# Shaping an antibody Fv against a DUF6572 protein

The site on this DUF6572 domain-containing protein from Xanthomonadaceae poses a mixed chemical problem. Its helices expose greasy side chains among glutamates and arginines, so a binder must cover nonpolar surface without stranding the charges beside it.

Target sequence: MSEFDLDNKHPIPDLGVIDVNSVKKDAGAELHIVIATPLQADERSLERLIRKIEAYLGYIQSDEYSRQCGTPSASTTRIVVDIHPESDRMAFELLSRSRDWVTDNGATLVVAPLDLTPLQ

Starting Fv: VH: QVHLVQSGSELKKPGASVKVSCKASGYNIKRSLLKWVRQAPGQGLEWMGWILPKFDLPAYAQGFTGRFVFSLDTSVDTAFLEISSLKTEDTGIYYCATTSPDEGSGGLFADDGKEVWGRGTLVTVSS VL: QSVLTQPPSASGTPGQSVNISCSGSSSLIANQDVYWYQQLPGTAPKLLIYRDDKRASGVPDRFSGSKSDTSASLAISGLRSEDEADYYCATDFDSDNPGLFGGGTKLTVL

Backbone model:
């Protein structure tokens, strides 16, 4: 694994894992990309985001996913990006423009800014 | 084997427009971030901005958000810089550059330290 | 205000070592990747150093990079006449601009 794949200090620390995988009872899944600190618009950060989405799409198209969840489709498979709200606007724009790419590969991309309101 | 081939020199009058091309060969332009750099005569290098060709997503440095447009024709692996309402101070050499793609992790950021630059396009604006 | 400051010139004789400095804020130097470029007269820039201290492909080991909190340095040992060029530091992107170059340093080999 290259230094690019793992960087524990980066807002996208590990390109080699599904951060959270939630399999639904009715034959679907939510696969979460968790970006808990603000993602900047530097070249490396944007490439890591693209590579993270590519890795998720690769997993969705794998035999392992099919055995657990069935054939992926935009109606049953969601990639949810839980992203720090102070992330750079270009990160949100990249995600917005990625929607067709994700749909063409059998999933729906959902962008979910993290709610940083303290819990009681 | 990765090359960026830029269009030839341009001589323009103030108020005209110019469109500089940057053709990628030896790799798919959609796999890398493409950057534009200006160098006025006798001056230093200046980042103008970049485009992510996969998403047709440009970003412009401050000072380049008006008359400067980055665009693409991905069917021929070519990026364009268009400058409208040319001024004499737009005279300079315009470079395109990208990280050399690597089959592994080398898309937008190459761990092997390869970068590919075009030879530059001289744009001269004079009356 | 995001600025990378370099001395406008530097000089040395063949066989000497020279350092070219690049100064900026900690948010620009410590928190970003620093790059170094060589530009020979009449040519496009060439990447020398990426990610602070890594030599680009094909760059001799007499070129080296280092940085501290607010300063980066390009060191050139065993100077040769072909090293006469302009040298630029650069950062990756910052939140206000996609990429930033220093003003450049003209190296003369006497």
């Amino acid at each position: 694994m290259s230094e690019f794949d793992l960087d524990n200090k980066h807002p996208i620390p590990d390109l080699g894992v599904i951060d959270v995988n939630s399999v639904k009872k009715d034959a679907g899944a939510e696969l979460h990309i968790v970006i808990a600190t603000p993602l900047q618009a530097d070249e490396r950060s944007l490439e890591r985001l693209i590579r993270k989405i590519e890795a998720y799409l690769g997993y969705i198209q794998s035999d392992e996913y099919s055995r657990q969840c069935g054939t992926p489709s935009a109606s049953t498979t969601r990639i949810v990006v839980d992203i720090h709200p102070e992330s750079d606007r270009m990160a949100f724009e990249l995600l917005s423009r990625s929607r067709d790419w994700v749909t063409d590969n059998g999933a729906t991309l959902v962008v979910a800014p993290l709610d940083l309101t303290p819990l009681q | 084997q990765v090359h960026l081939v830029q269009s030839g020199s341009e001589l323009k009058k103030p108020g005209a427009s110019v469109k500089v091309s940057c053709k990628a060969s030896g790799y798919n332009i959609k796999r890398s971030l493409l950057k534009w750099v200006r160098q006025a005569p006798g001056q230093g290098l200046e980042w103008m901005g970049w485009i992510l060709p996969k998403f047709d997503l440009p970003a412009y440095a401050q000072g380049f958000t008006g008359r400067f447009v980055f665009s693409l024709d991905t069917s021929v692996d070519t990026a364009f810089l268009e400058i409208s309402s040319l001024k004499t101070e737009d005279t300079g050499i315009y470079y395109c550059a990208t990280t050399s793609p690597d089959e592994g992790s080398g898309g937008l950021f190459a761990d092997d330290g390869k970068e590919v630059w075009g030879r530059g396009t001289l744009v001269t604006v004079s009356s | 205000q995001s600025v990378l400051t370099q001395p406008p010139s530097a000089s040395g004789t063949p066989g000497q070592s020279v350092n070219i400095s690049c100064s900026g804020s900690s948010s620009l130097i410590a928190n970003q990747d620093v790059y170094w470029y060589q530009q020979l007269p009449g040519t496009a820039p060439k990447l020398l150093i990426y990610r602070d201290d890594k030599r680009a492909s094909g760059v001799p080991d007499r070129f080296s990079g280092s940085k501290s909190d607010t300063s980066a340095s390009l060191a050139i040992s065993g100077l040769r006449s072909e090293d006469e060029a302009d040298y630029y530091c650069a950062t990756d992107f910052d939140s206000d601009n996609p990429g930033l170059f220093g003003g450049g340093t003209k190296l003369t080999v006497l």

All structures here are modelled, and every effect on binding is a prediction drawn from them. HC and LC mark the binder's heavy and light chains, each numbered sequentially; residues without a chain label belong to the target.

At the start, HC W50, F55 and L57 cover a patch formed by target L46, I50, M90, L94 and W101, while HC K35 pairs with target E43. Each variant is built on the running best and compared with it.

## HC K54I + L108I + D111F

Introducing HC K54I + L108I + D111F is predicted to raise binding. HC I54 gives up the lysine's packing on W101, while HC I108 and F111 only graze R51 and F4. The benefit may be indirect: HC L52 now packs on I50, and HC F109 gains a backbone hydrogen bond to R51. All three swaps carry forward.

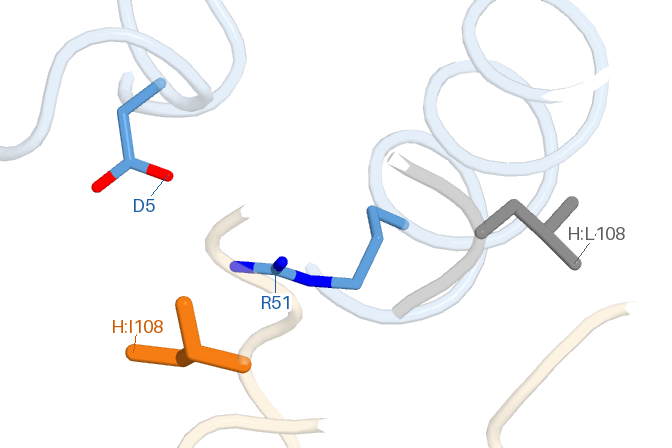
HC L108I near target D5 and R51, old binder overlaid on the new pose, with the old side chain gray, the new orange and target residues blue. Here and below, any dashes link polar atoms that lie close in one sampled model; the text goes by what most predictions agree on, which may be fewer bonds.

## HC S32G + F55P + L57V

Should the binder carry HC S32G + F55P + L57V, its predicted affinity falls sharply. No reliable pose emerges. HC F55 had covered I50, L94, R97, S98 and W101, and HC L57 had covered M90, E93, L94 and R97. Smaller residues probably cannot fill that space.

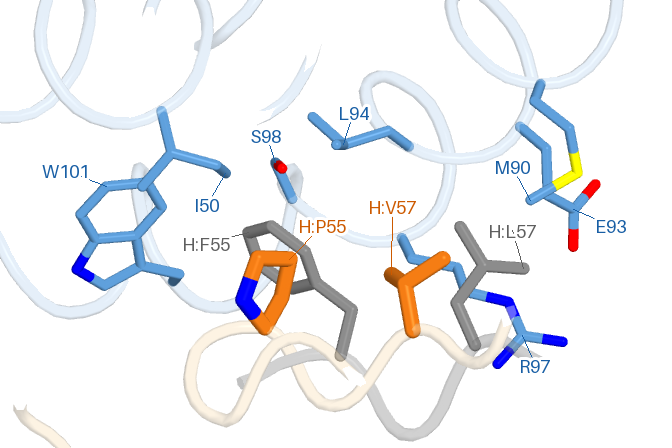
HC F55P + L57V with target I50, M90, L94, R97 and W101.

## HC D56F + L57M + A110F + LC D92K

Relative to the running best, HC D56F + L57M + A110F + LC D92K seems to disfavor the modelled complex. HC positions 56 and 57 keep their contacts, HC F110 reaches E47, and LC K92 forms a salt bridge with E43. HC F109 loses its bond to R51, but the contacts do not clearly explain the decline.

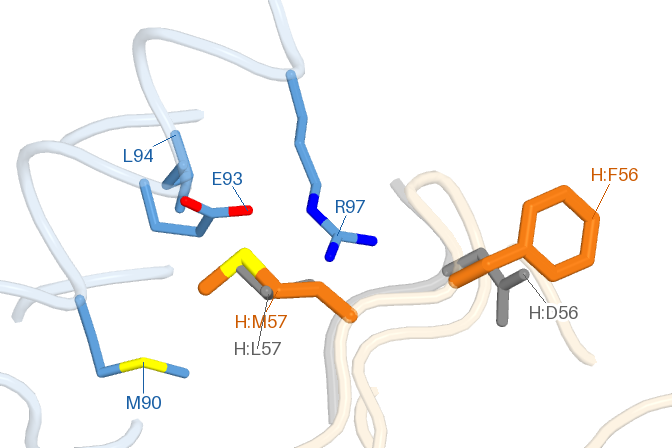
HC L57M + D56F with target M90, E93, L94 and R97.

## HC S32T + F55I + L57Q + F109W

If HC S32T + F55I + L57Q + F109W is tested, it should come out far behind the running best. The model cannot place it confidently. Losing the HC F55 ring and making HC position 57 polar may weaken the nonpolar core, though tryptophan could also crowd R51.

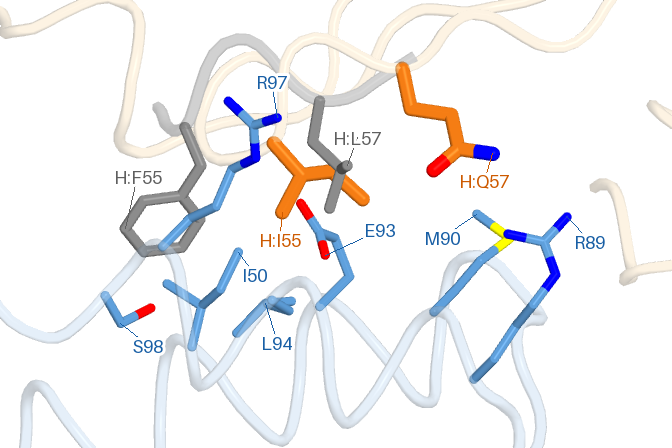
HC F55I + L57Q with target I50, M90, L94 and R97.

## HC L52F + F109V + LC D96E

Once HC L52F + F109V + LC D96E is made, the binder is expected to grip far more loosely. Its pose is unresolved. Phenylalanine may be too bulky where HC L52 met I50 and L94, and valine may fall short of R51, on which HC F109 packed.

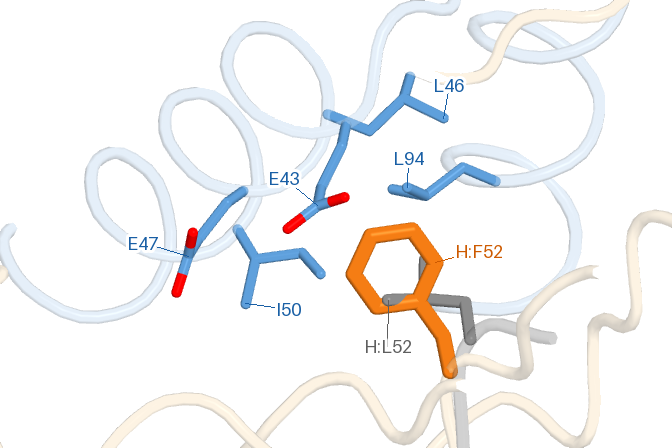
HC L52F with target L46, I50 and L94.

## HC L57S + I108K + LC S95E

Introducing HC L57S + I108K + LC S95E is predicted to lower binding greatly. No dependable pose results. Serine strips away the leucine's packing surface, and the new charges look awkward: HC K108 would lie near R51, and LC E95 replaces a serine hydrogen-bonded to acidic D88.

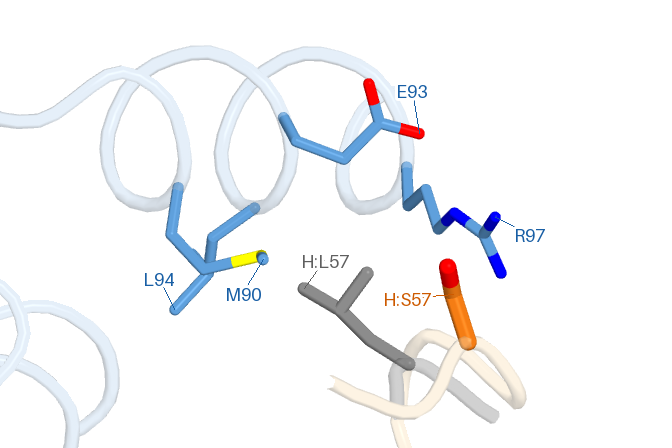
HC L57S overlaid on the earlier pose, with target M90, E93, L94 and R97.

## HC E103P + F109L + LC Q32F

Should the binder carry HC E103P + F109L + LC Q32F, its predicted affinity rises. HC L109 packs on I50 and keeps the backbone bond to R51. LC F32 lies against Q40 and D42, where glutamine made no steady contact, while HC position 103 stays off the target.

Nearby, HC F111 settles on E43 and E47. The added packing plausibly outweighs losses such as the LC R51 salt bridge with D7. This becomes the running best.

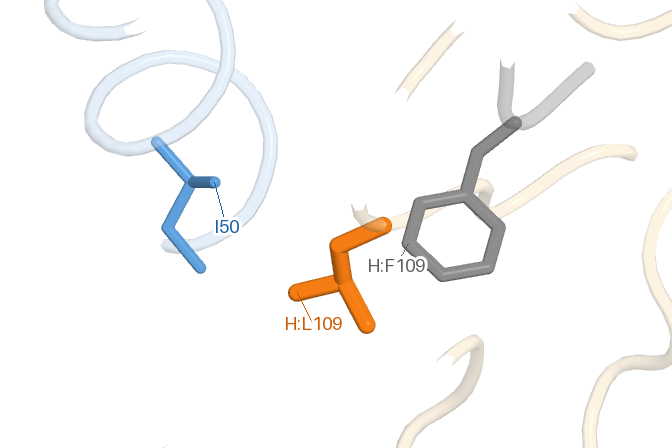
HC F109L with target I50, old binder overlaid on the new pose.

## HC K35M + S105A + L109I

Relative to the running best, HC K35M + S105A + L109I seems to disfavor the modelled complex strongly. The binder finds no settled position. Methionine cannot make the HC K35 salt bridge to E43, and isoleucine's earlier branching may fit I50 less well than leucine does.

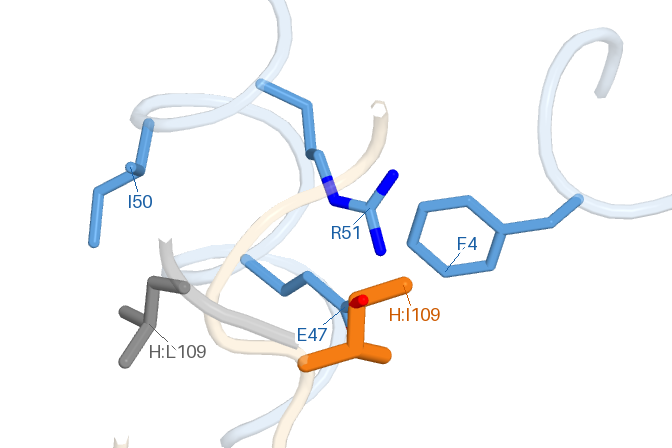
HC L109I overlaid on the earlier pose, with target E47, I50 and R51.

## HC K35Y + I108N + LC D96E

If HC K35Y + I108N + LC D96E is tested, it should come out far behind. Again the pose is uncertain, and again the charge facing E43 is gone. In the running best, HC I108 packs on E54 and W101 and LC D96 pairs with R89, so any of the three swaps could be responsible.

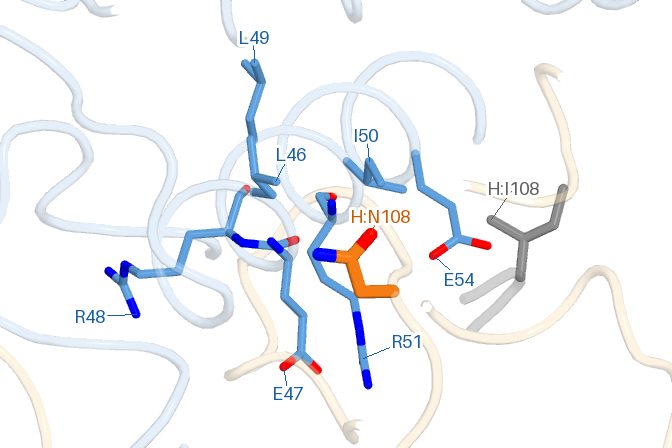
HC I108N overlaid on the earlier pose, with target I50, R51 and E54.

## HC L57F + LC R51H + F93L

Once HC L57F + LC R51H + F93L is made, the modelled grip is much looser. The swapped positions keep similar partners, including all four at HC 57. However, HC L109 slips from I50 to E47, and HC F111 leaves E43 and E47, suggesting that the cost lies in a disturbed CDR-H3.

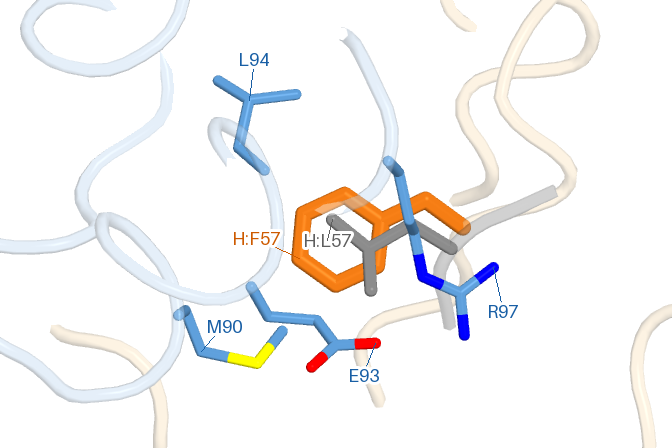
HC L57F with target M90, E93, L94 and R97.

## HC L109F + F111L + LC S95T

Introducing HC L109F + F111L + LC S95T is predicted to lower binding. Both HC positions still pack, although HC L111 lacks the backbone bond to E47. LC S95 had hydrogen-bonded to D88 and R89 and packed on M90, whereas threonine merely brushes D88. Its extra methyl may not fit.

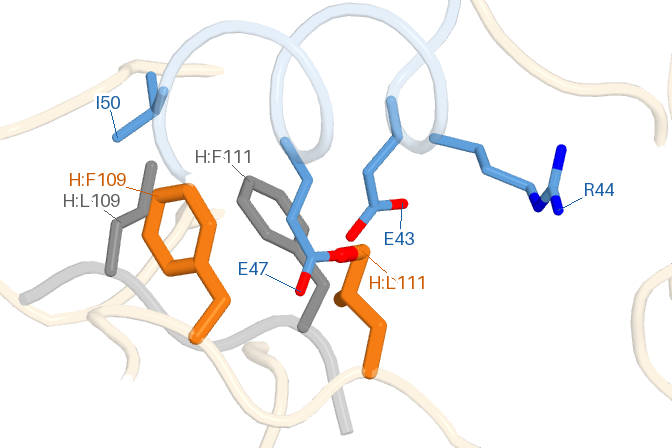
HC F111L + L109F with target E43, E47 and I50.

## HC L52I + L109N + A110S + LC R51L

Should the binder carry HC L52I + L109N + A110S + LC R51L, its predicted affinity drops steeply. No trustworthy pose is found. Asparagine is a poor partner for nonpolar I50, which offers one explanation among four simultaneous changes.

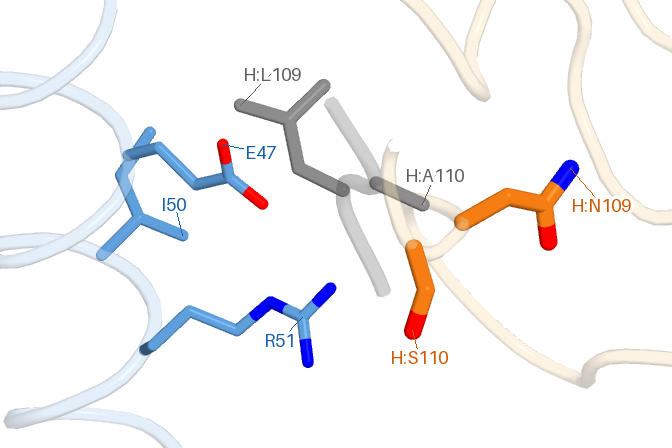
HC L109N + A110S overlaid on the earlier pose, with target E47, I50 and R51.

## HC F55L + LC D33Q + D92E

Relative to the running best, HC F55L + LC D33Q + D92E seems to disfavor the modelled complex heavily. Its placement is unclear. Leucine stays nonpolar but may not span I50 to W101 as the ring does, and LC E92 could push negative charge closer to E43.

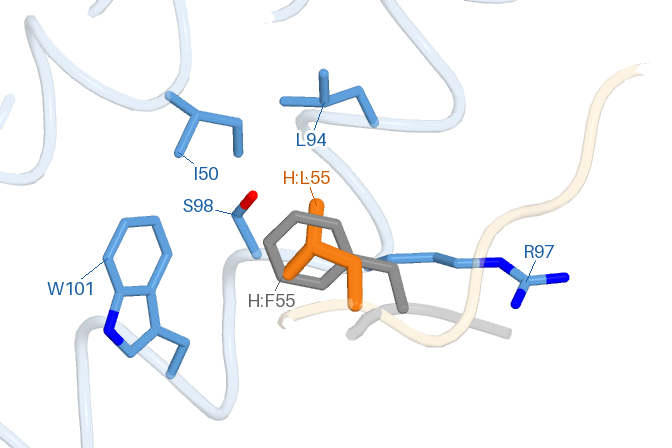
HC F55L with target I50, L94, R97, S98 and W101.

## HC L57I + A59P + L109F + LC F93T

If HC L57I + A59P + L109F + LC F93T is tested, it should come out far behind. It yields no convincing pose. Phenylalanine at HC 109 has docked before, so suspicion falls more on the reshaped HC 57 side chain or on proline bending CDR-H2 near M90.

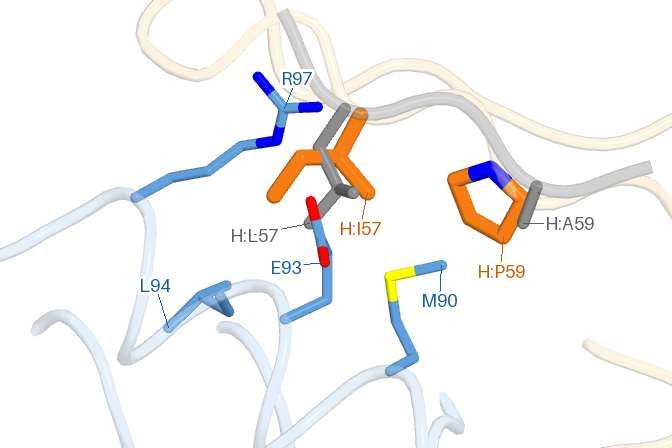
HC L57I + A59P with target M90, E93, L94 and R97.

## HC I108K + A110L + LC D92K + S95V

Once HC I108K + A110L + LC D92K + S95V is made, the expected grip is far looser. The pose shifts. HC K108 abandons E54 and W101, and LC V95, lacking a hydroxyl, leaves D88 and R89 for A41. HC L57 also loses E93 and L94. New contacts around target R51 apparently do not compensate.

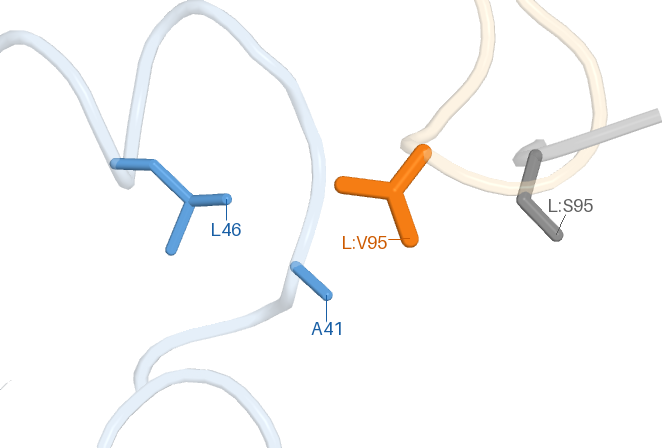
LC S95V with target A41 and L46, old binder overlaid on the new pose.

## HC I54K + G107Y + A110R + LC D92W

Introducing HC I54K + G107Y + A110R + LC D92W is predicted to raise binding. HC K54 regains its packing on W101. LC W92 removes a negative charge beside E43, extends packing to L46 and hydrogen-bonds to the A41 backbone. LC D33 now pairs with R44, and LC Y35 bonds to E43.

HC Y107 only skims E54, and HC R110 sits near like-charged R51, so these two may be passengers. All four swaps carry forward.

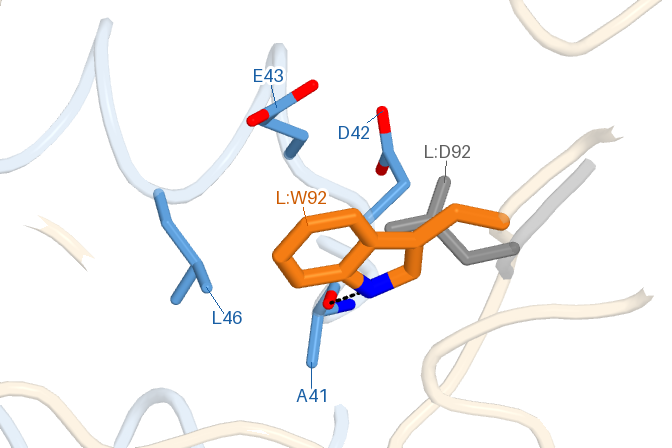
LC D92W with target A41, D42, E43 and L46.

## HC I108V + L109Y + LC D33L + R51Y

Should the binder carry HC I108V + L109Y + LC D33L + R51Y, its predicted affinity falls sharply. The HC positions keep their packing, and HC Y109 adds a hydrogen bond to E43. The LC swaps, however, erase salt bridges to R44 and E47, a likely cost. LC W92 also loses A41 and L46, and HC F55 loses its backbone bond to R97.

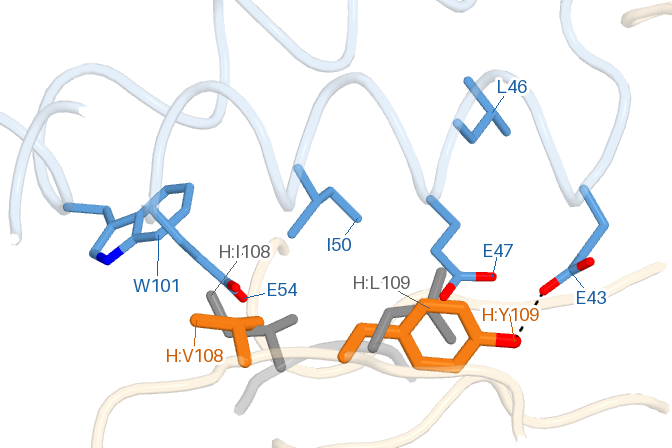
HC I108V + L109Y with target E43, E47, I50, E54 and W101.

## What this target wants

The best design overall combines HC E103P + G107Y + L108I + F109L + A110R + D111F with LC Q32F + D92W. It is predicted to bind far better than the start, with a confidently modelled interface.

Final Fv: VH: QVHLVQSGSELKKPGASVKVSCKASGYNIKRSLLKWVRQAPGQGLEWMGWILPKFDLPAYAQGFTGRFVFSLDTSVDTAFLEISSLKTEDTGIYYCATTSPDPGSGYILRFDGKEVWGRGTLVTVSS VL: QSVLTQPPSASGTPGQSVNISCSGSSSLIANFDVYWYQQLPGTAPKLLIYRDDKRASGVPDRFSGSKSDTSASLAISGLRSEDEADYYCATWFDSDNPGLFGGGTKLTVL

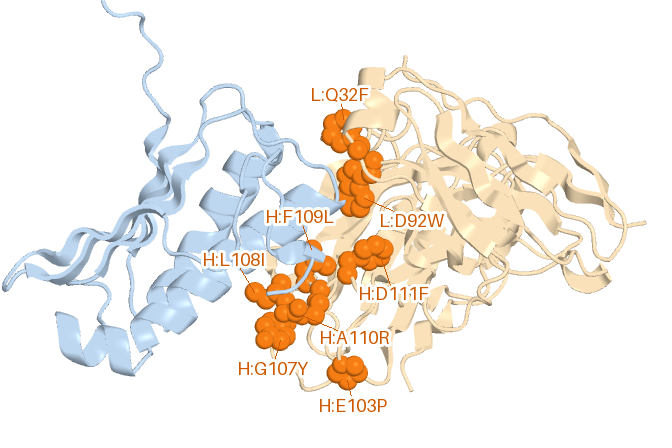
The final complex, target pale blue and binder pale orange, with side chains that differ from the start as orange spheres.

Because swaps always came in groups, each preference is an inference. The predictions favor a nonpolar core: HC W50 on L46 and M90, aromatic HC F55 between I50 and W101, and HC L57 on M90 and L94. HC I108 and L109 add aliphatic cover over I50, while rings at HC 111, LC 32 and LC 92 lie along the Q40 to E47 stretch.

Around that core, they favor matched polar partners: HC K35 with E43, LC D33 with R44, LC R51 with E47, LC D96 with R89, and the small hydroxyl of LC S95 with D88 and R89.

They argue against shrinking HC F55, replacing HC L57, putting polar residues at HC 108 or 109, enlarging LC S95, or trading those salt bridges for uncharged side chains.